The starting design is a nanobody modelled against a DUF1722 domain-containing protein from Enterococcus.

Target: MPVDESLKVFQLSWAYHKYWVMLHSQQAYEEIRHLAKGNKWNLEKQRRYEAILMECQQVRPTRGSIINTALHIWGYFKKEATIEEKKEFFALLEPQEIELNKVLDKLEKLSSKYKNRYLIDSKIFEKNSR

Starting design: QVQLVESGGGLVQAGDSLRLSCAASGRTEGLPFSGWFRQALGKEREFVAVITRNGGITYYTDSVKGRFTISRDNAKNTVYLQMNSLKPEDTAVYYCARSSSMFSIVFNSPLAYIYWGQGTQVTVSS

Folding the sequences together gives this model.
């Protein structure tokens, strides 16, 4: 029997939300990863996934969550990025108060430059989401 | 406030192609998912296809995979549905729709979409 459409829809939704969730709550990120284990998806898992996303909306990013998330995304470019791009990226993480929009704009630009289809449409890069 | 206008529908024969367009006006920031749905007479509105803002994700209902292609032109704020190898079963009113990121969790449900066009009729004769 083929994997049902609800699992595929979840997987695409999760790919869209993943780094936005990580930015807001590492706990939420880990909970959704746990829900995603296996190849079965049901209404109970769907309701829990939706509730976790709503809860994330209420959690503000911290300096730590910003750095952790930025480094995870940066990992996609590590082998391809120029010395100048690396220097510029890490300089954005040095301040005690990180300018989140500058970090995300840089990572979005890298995602476009290096044609990463996984990242290019992530929720984390939407201006309304921060 | 967003307004969506579909065009390109019509009467064609089985095997023909049509290209539907969905032009958006107004501010579409925060509406990262663009979808096509269709509703045949006497049936519920069903998901056809979705595309993200930059085209990184597309997804199609099984009955149209390989025949339909969703695409977008962000300069024109327009989403397209290229429909090839049309069948009588494709006869329906086709609607375009936009979802916010808040409602994108179940992008194949009509309930996830907050802006809708008025629809364009596609009729495929045998």
């Amino acid at each position: 029997m083929p994997v049902d459409e609800s699992l595929k829809v979840f997987q695409l939704s999760w790919a869209y939300h993943k780094y936005w969730v990580m930015l807001h709550s590492q706990q939420a990120y880990e909970e959704i990863r746990h829900l995603a284990k296996g190849n079965k998806w049901n209404l109970e898992k769907q309701r829990r996934y939706e509730a976790i996303l709503m809860e994330c909306q209420q959690v503000r990013p911290t300096r730590g969550s910003i750095i952790n998330t930025a480094l995870h995304i940066w990992g996609y470019f590590k082998k391809e990025a120029t010395i100048e791009e690396k220097k510029e990226f890490f300089a954005l993480l040095e301040p005690q108060e990180i300018e989140l929009n500058k970090v995300l704009d840089k990572l979005e630009k890298l995602s476009s430059k290096y044609k990463n289809r996984y990242l290019i449409d992530s929720k984390i890069f939407e201006k309304n989401s921060r | 406030q967003v307004q969506l206008v579909e065009s390109g529908g019509g009467l064609v024969q089985a095997g023909d192609s049509l290209r539907l367009s969905c032009a958006a006006s107004g501010r579409t920031e925060g509406l990262p998912f663009s979808g096509w749905f269709r509703q045949a007479l006497g049936k519920e509105r069903e998901f056809v296809a979705v595309i993200t803002r930059n085209g990184g994700i597309t997804y199609y209902t099984d009955s149209v995979k390989g025949r339909f292609t969703i695409s977008r032109d962000n300069a024109k704020n327009t989403v397209y549905l290229q429909m090839n190898s049309l069948k009588p079963e494709d006869t329906a009113v086709y609607y375009c729709a936009r979802s916010s990121s808040m409602f994108s969790i179940v992008f194949n449900s009509p309930l996830a979409y907050i802006y809708w066009g008025q629809g364009t009729q596609v009729t495929v004769s045998s």

Residues are numbered sequentially along each chain, without an antibody scheme. In CDR1, P32 and F33 rest on target Y16. CDR2 gathers hydrogen bonds around target D121 and lays I57 and Y59 against target L12. In CDR3, I105 meets target Y49, E50 and L53, while F107 and N108 cover target V9. All structures are computed, and each effect comes from comparing predicted interfaces rather than from measurement.

Problem: What consequence does N54->K have for predicted binding?

Solution: Essentially none. The lysine forms a salt bridge with target E108 but gives up the asparagine's side-chain hydrogen bond to target D121, and binder N108 leaves target V9. Gains and losses may cancel, and the working design stays as it is.

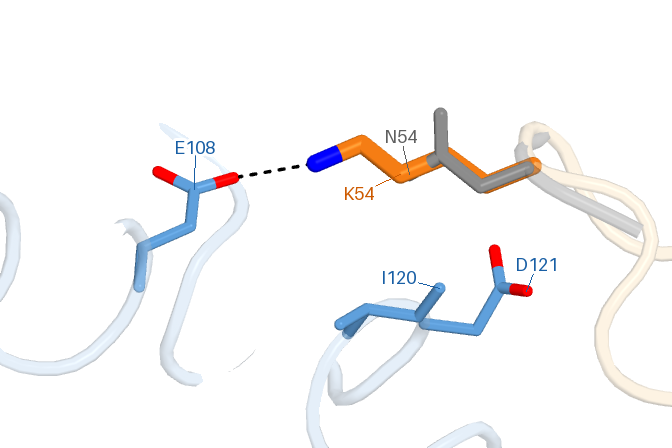
N54->K near target E108, I120 and D121, with the old side chain gray, the new one orange and target residues blue. The close-ups each come from a single predicted structure, whose polar contacts are dashed; the discussion ignores those that don't recur across predictions.

Problem: Is the F33->Q variant predicted to bind more tightly or more loosely than the working design?

Solution: Far more loosely, so it is dropped. F33 packs against target Y16, and with glutamine no reliable pose emerges. A flexible polar amide is probably a poor substitute for an aromatic ring here.

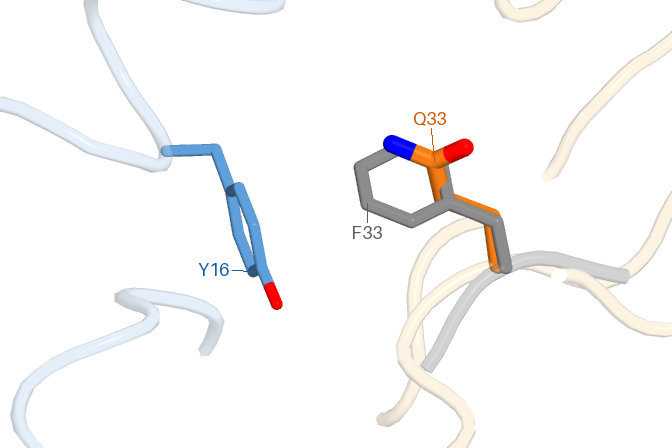
F33->Q beside target Y16.

Problem: What is the computed effect of G30->D/T52->N?

Solution: Positive. D30 settles against target N128, which glycine only grazes, and N52 preserves threonine's hydrogen bond to target D121. Binder I57 gains contact with D121, although binder N54 and G56 lose their backbone bonds to it. Neither edit can be credited alone, and both enter the working design.

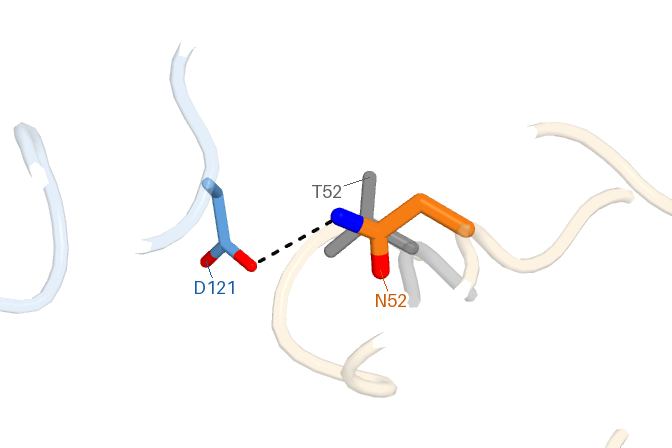
T52->N beside target D121.

Problem: How is predicted binding affected by P32->R/I105->G?

Solution: Very negatively. In the working design, P32 touches target E126, while I105 packs on target E50, L53 and M54 and makes a backbone hydrogen bond to target S13. The variant cannot be placed with confidence and is discarded. Losing proline's rigidity or isoleucine's bulk could be responsible.

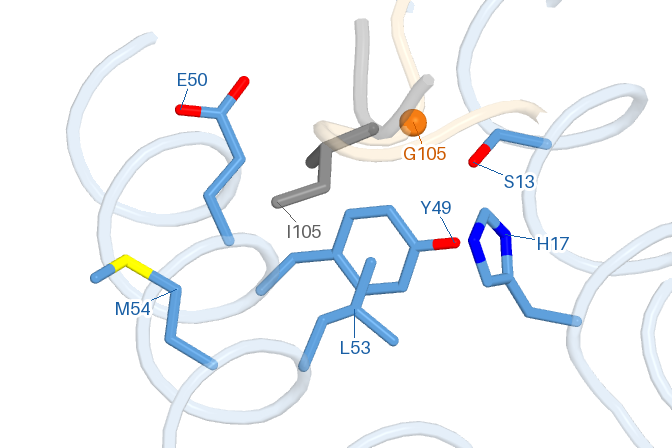
I105->G among target S13, H17, Y49, E50, L53 and M54.

Problem: How does N54->K change modelled binding with D30 and N52 present?

Solution: It boosts binding, and K54 is kept. The asparagine here only hydrogen-bonds to the backbone of target I120. Lysine retains that bond, packs on I120, and adds a salt bridge to target E108 and a backbone bond to target R117. Binder G56 also regains target D121. The same edit probably pays off now because asparagine has no D121 bond left to sacrifice.

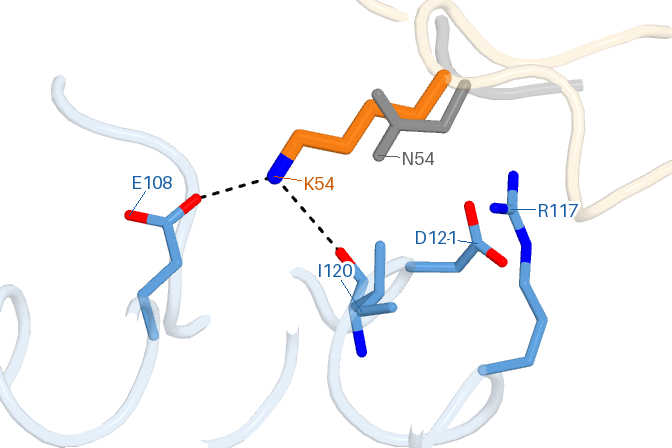
N54->K with target E108, R117, I120 and D121.

Problem: What does N52->Y/K54->D do to predicted binding?

Solution: Binding becomes much weaker, with no dependable pose, and the pair is rejected. Tyrosine may crowd the spot where N52 bonds to target D121. Aspartate replaces the partner of target E108 with a like charge, which plausibly repels it.

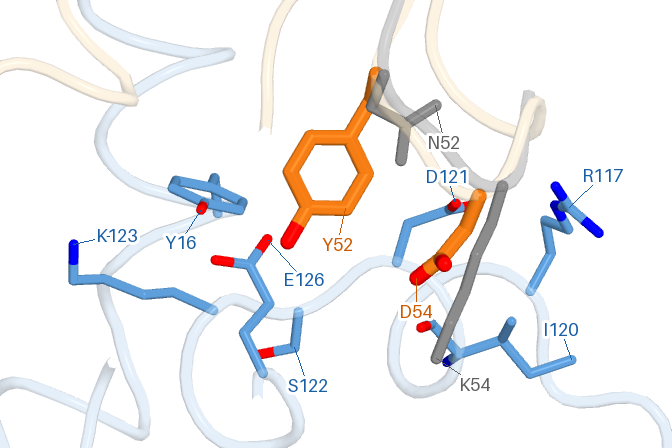
N52->Y/K54->D laid onto the earlier pose, with target Y16, R117, I120, D121 and E126 among the residues drawn.

Problem: Is N52->I/K54->Q expected to give a tighter or a looser binder?

Solution: A much looser one, so N52 and K54 remain. I52 packs on target L12 and Y16 but cannot replace the side-chain hydrogen bond to target D121. Neutral Q54 makes a backbone bond to D121 and loses the salt bridge to target E108. The pose shifts, taking binder I57 off target Y16 and binder Y59 off target E5 and V9. The new packing apparently cannot repay these losses.

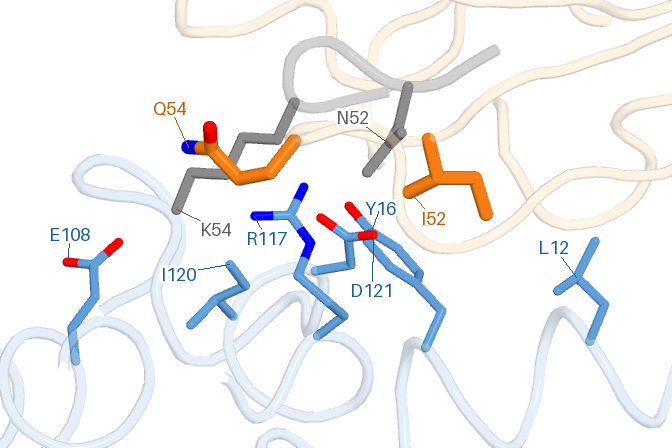
N52->I/K54->Q with target L12, Y16, E108, R117, I120 and D121.

Problem: What is the predicted effect of F33->S?

Solution: Strongly negative, and F33 stays. As with glutamine, the model finds no convincing pose. Two polar replacements of different sizes both fare badly, suggesting that this position needs a broad nonpolar face against target Y16.

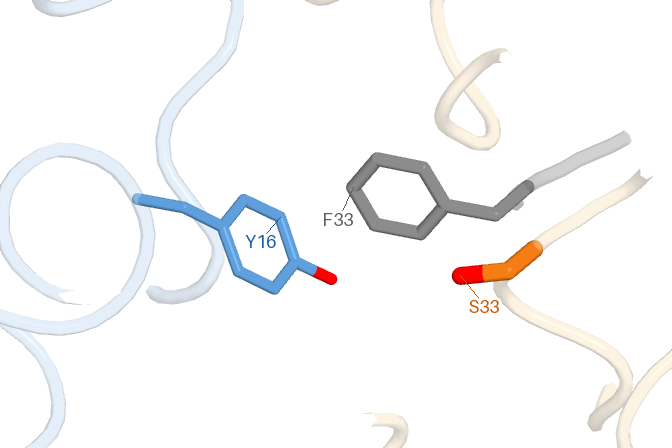
F33->S beside target Y16.

Problem: How does modelled binding respond to N52->D/G55->R?

Solution: Very poorly; the pose becomes uncertain and the variant is set aside. D52 would put a negative charge beside target D121, where asparagine makes a hydrogen bond. G55 only brushes target R117 and D121, but arginine could crowd this turn or repel R117. Either edit might be responsible.

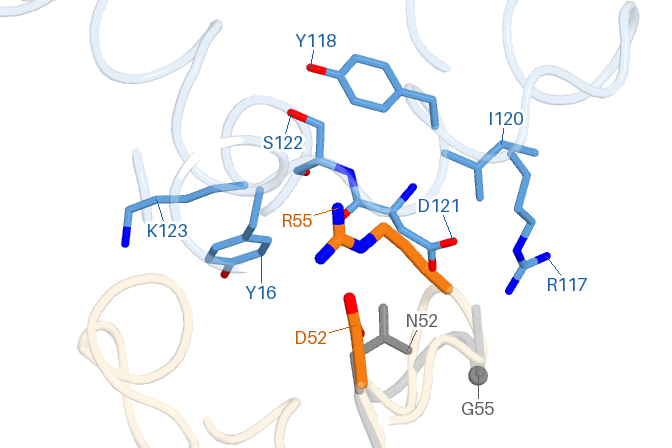
N52->D/G55->R laid onto the earlier pose, with target Y16, R117, Y118, I120 and D121 among the residues drawn.

Problem: Briefly, how does V106->P/N108->R alter predicted binding?

Solution: It erodes binding severely, and neither edit is kept. R108 holds on to target V9 and gains a salt bridge with target E5. However, P106 lacks valine's contact with target E50, and neighbouring binder I105 loses target S13, E50 and L53. Proline may distort the loop, though its effect is not isolated.

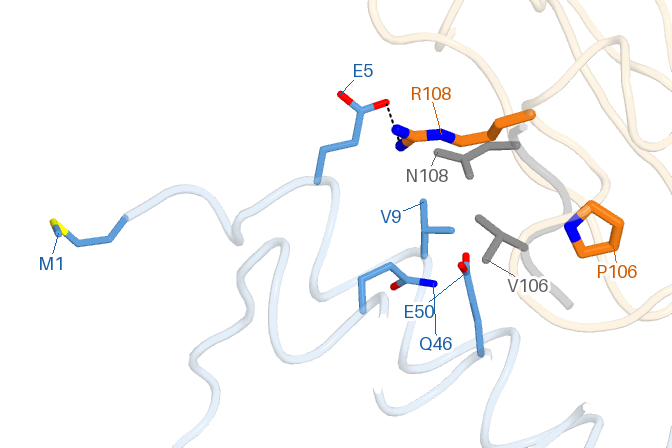
V106->P/N108->R with target M1, E5, V9, Q46 and E50.

Problem: What follows from Y59->R/I105->V for computed binding?

Solution: Binding weakens greatly, no pose is trustworthy, and the working design stands. Y59 spreads across target E5, K8, V9 and L12, a partly nonpolar surface that arginine may cover poorly. Valine also shortens binder I105's reach toward target L53 and M54. The two costs cannot be separated.

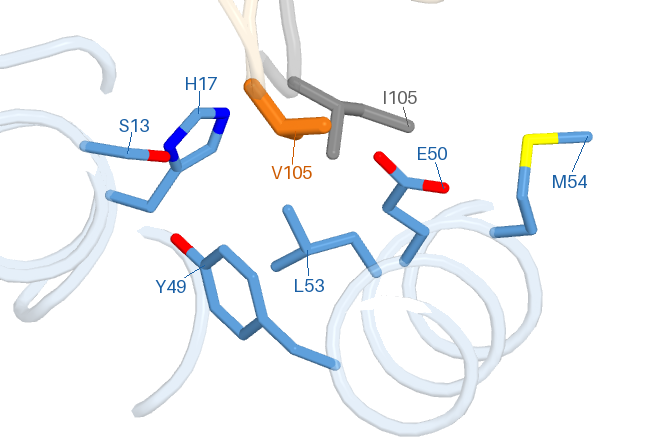
I105->V among target S13, H17, Y49, E50, L53 and M54.

Problem: Is the V106->S variant a tighter or a looser binder in the prediction?

Solution: Neither; it roughly matches the working design and is not adopted. Valine packs on target E50, whereas serine only skims target V9, Q46 and E50. That packing seems to contribute little in this pose.

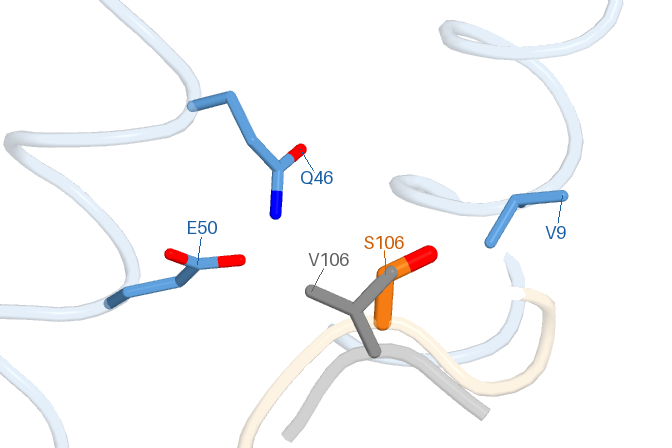
V106->S near target V9, Q46 and E50.

Problem: What effect is M102->L expected to have?

Solution: Neutral, so methionine stays. Its backbone hydrogen bond to target Q57 disappears, leaving leucine in faint contact with target M54, Q57 and K123. Binder D30 also loses a hydrogen bond to target N128. The contacts do not explain why these losses cost so little.

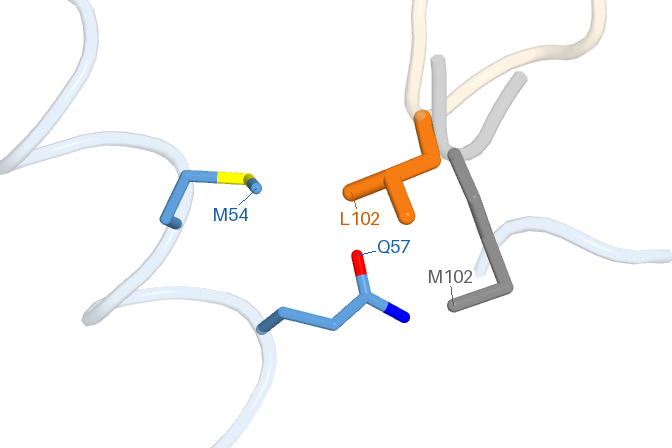
M102->L near target M54 and Q57.

Problem: How is predicted binding affected by M102->I/P110->G?

Solution: Positively, and both edits join the working design. The pose shifts, and I102 packs on target V9, L12 and S13 in place of methionine's bond to target Q57. G110 just grazes target R47 and E50, where proline has no lasting contact. Binder F103 gains target V9, I57 gains target L12, and E29 makes a backbone bond to target N128. Meanwhile binder P32 leaves target E126 and K54 leaves target I120. Glycine's flexibility and isoleucine's branched shape may together allow better nonpolar packing.

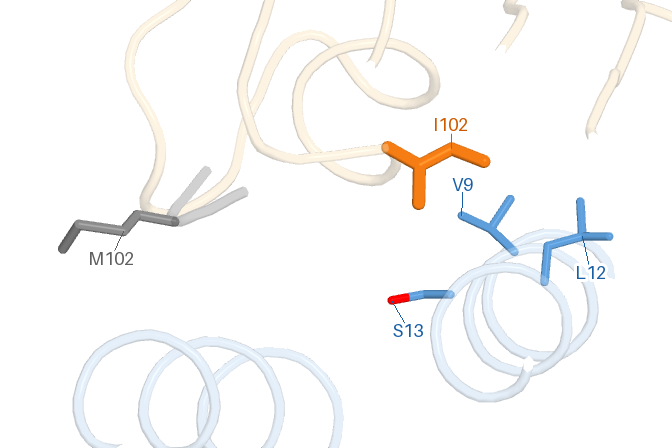
M102->I with target V9, L12 and S13, the old binder laid onto the new pose.

Problem: How does G56->E/I57->M change modelled binding?

Solution: It erodes binding sharply, and the pair is dropped. G56's backbone hydrogen bond to target D121 gives way to a glutamate pressed against that like charge. M57 keeps target L12 but loses isoleucine's contacts with target Y16 and D121. New hydrogen bonds, from binder K54 to target I120 and binder S101 to target E50, apparently fail to compensate.

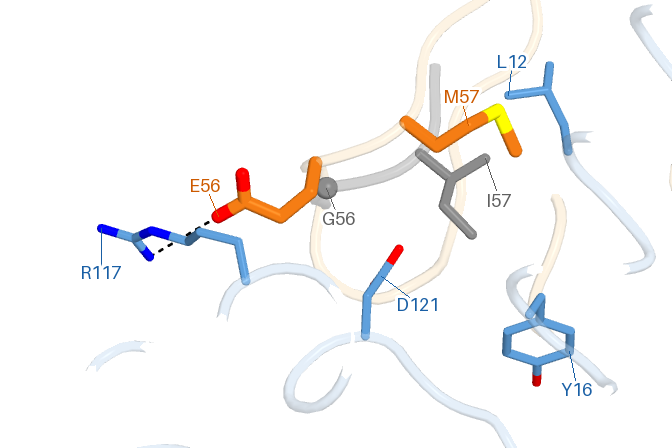
G56->E/I57->M with target L12, Y16, R117 and D121.

The best design overall carries G30->D/T52->N/N54->K/M102->I/P110->G. It is predicted to bind far better than the start, with a confidently modelled interface.

Final design: QVQLVESGGGLVQAGDSLRLSCAASGRTEDLPFSGWFRQALGKEREFVAVINRKGGITYYTDSVKGRFTISRDNAKNTVYLQMNSLKPEDTAVYYCARSSSIFSIVFNSGLAYIYWGQGTQVTVSS

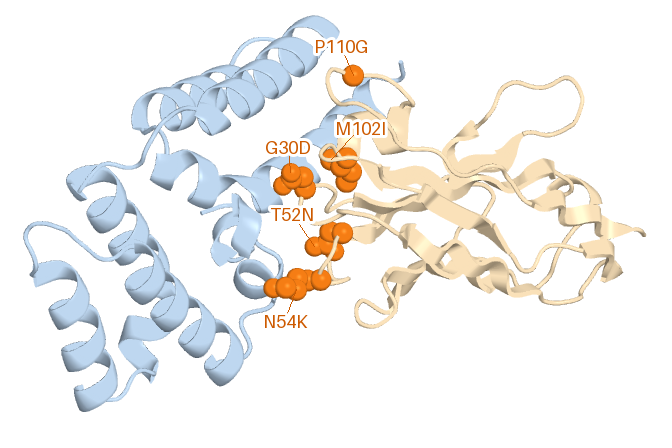
The final complex, with the target pale blue, the binder pale orange and side chains differing from the start as orange spheres.

The predictions favor nonpolar cover along the target helix bearing V9, L12 and Y16. Binder F33 and P32 meet Y16, I57 and Y59 lie over L12, and I102, F103 and F107 surround V9. F103 and L111 extend the interface to the target helix around E50. F33 has the most direct support, since it alone changes in two strongly unfavorable variants.

Around target D121 and E108, the predictions favor a neutral hydrogen-bonding side chain at binder position 52, glycine at 56 and, once D30 and N52 are present, lysine at 54. Binder E29 and D30 hold target N128 at the edge.

They disfavor polar replacements for F33 and, on evidence from paired edits only, acidic residues at binder positions 52, 54 and 56, bulky or nonpolar residues at 52, and proline at 106. Shrinking binder I105 is also suspect in the earlier pose, although it is not among the final contacts. A new salt bridge alone does not guarantee a predicted gain; the surrounding packing and hydrogen bonds matter too.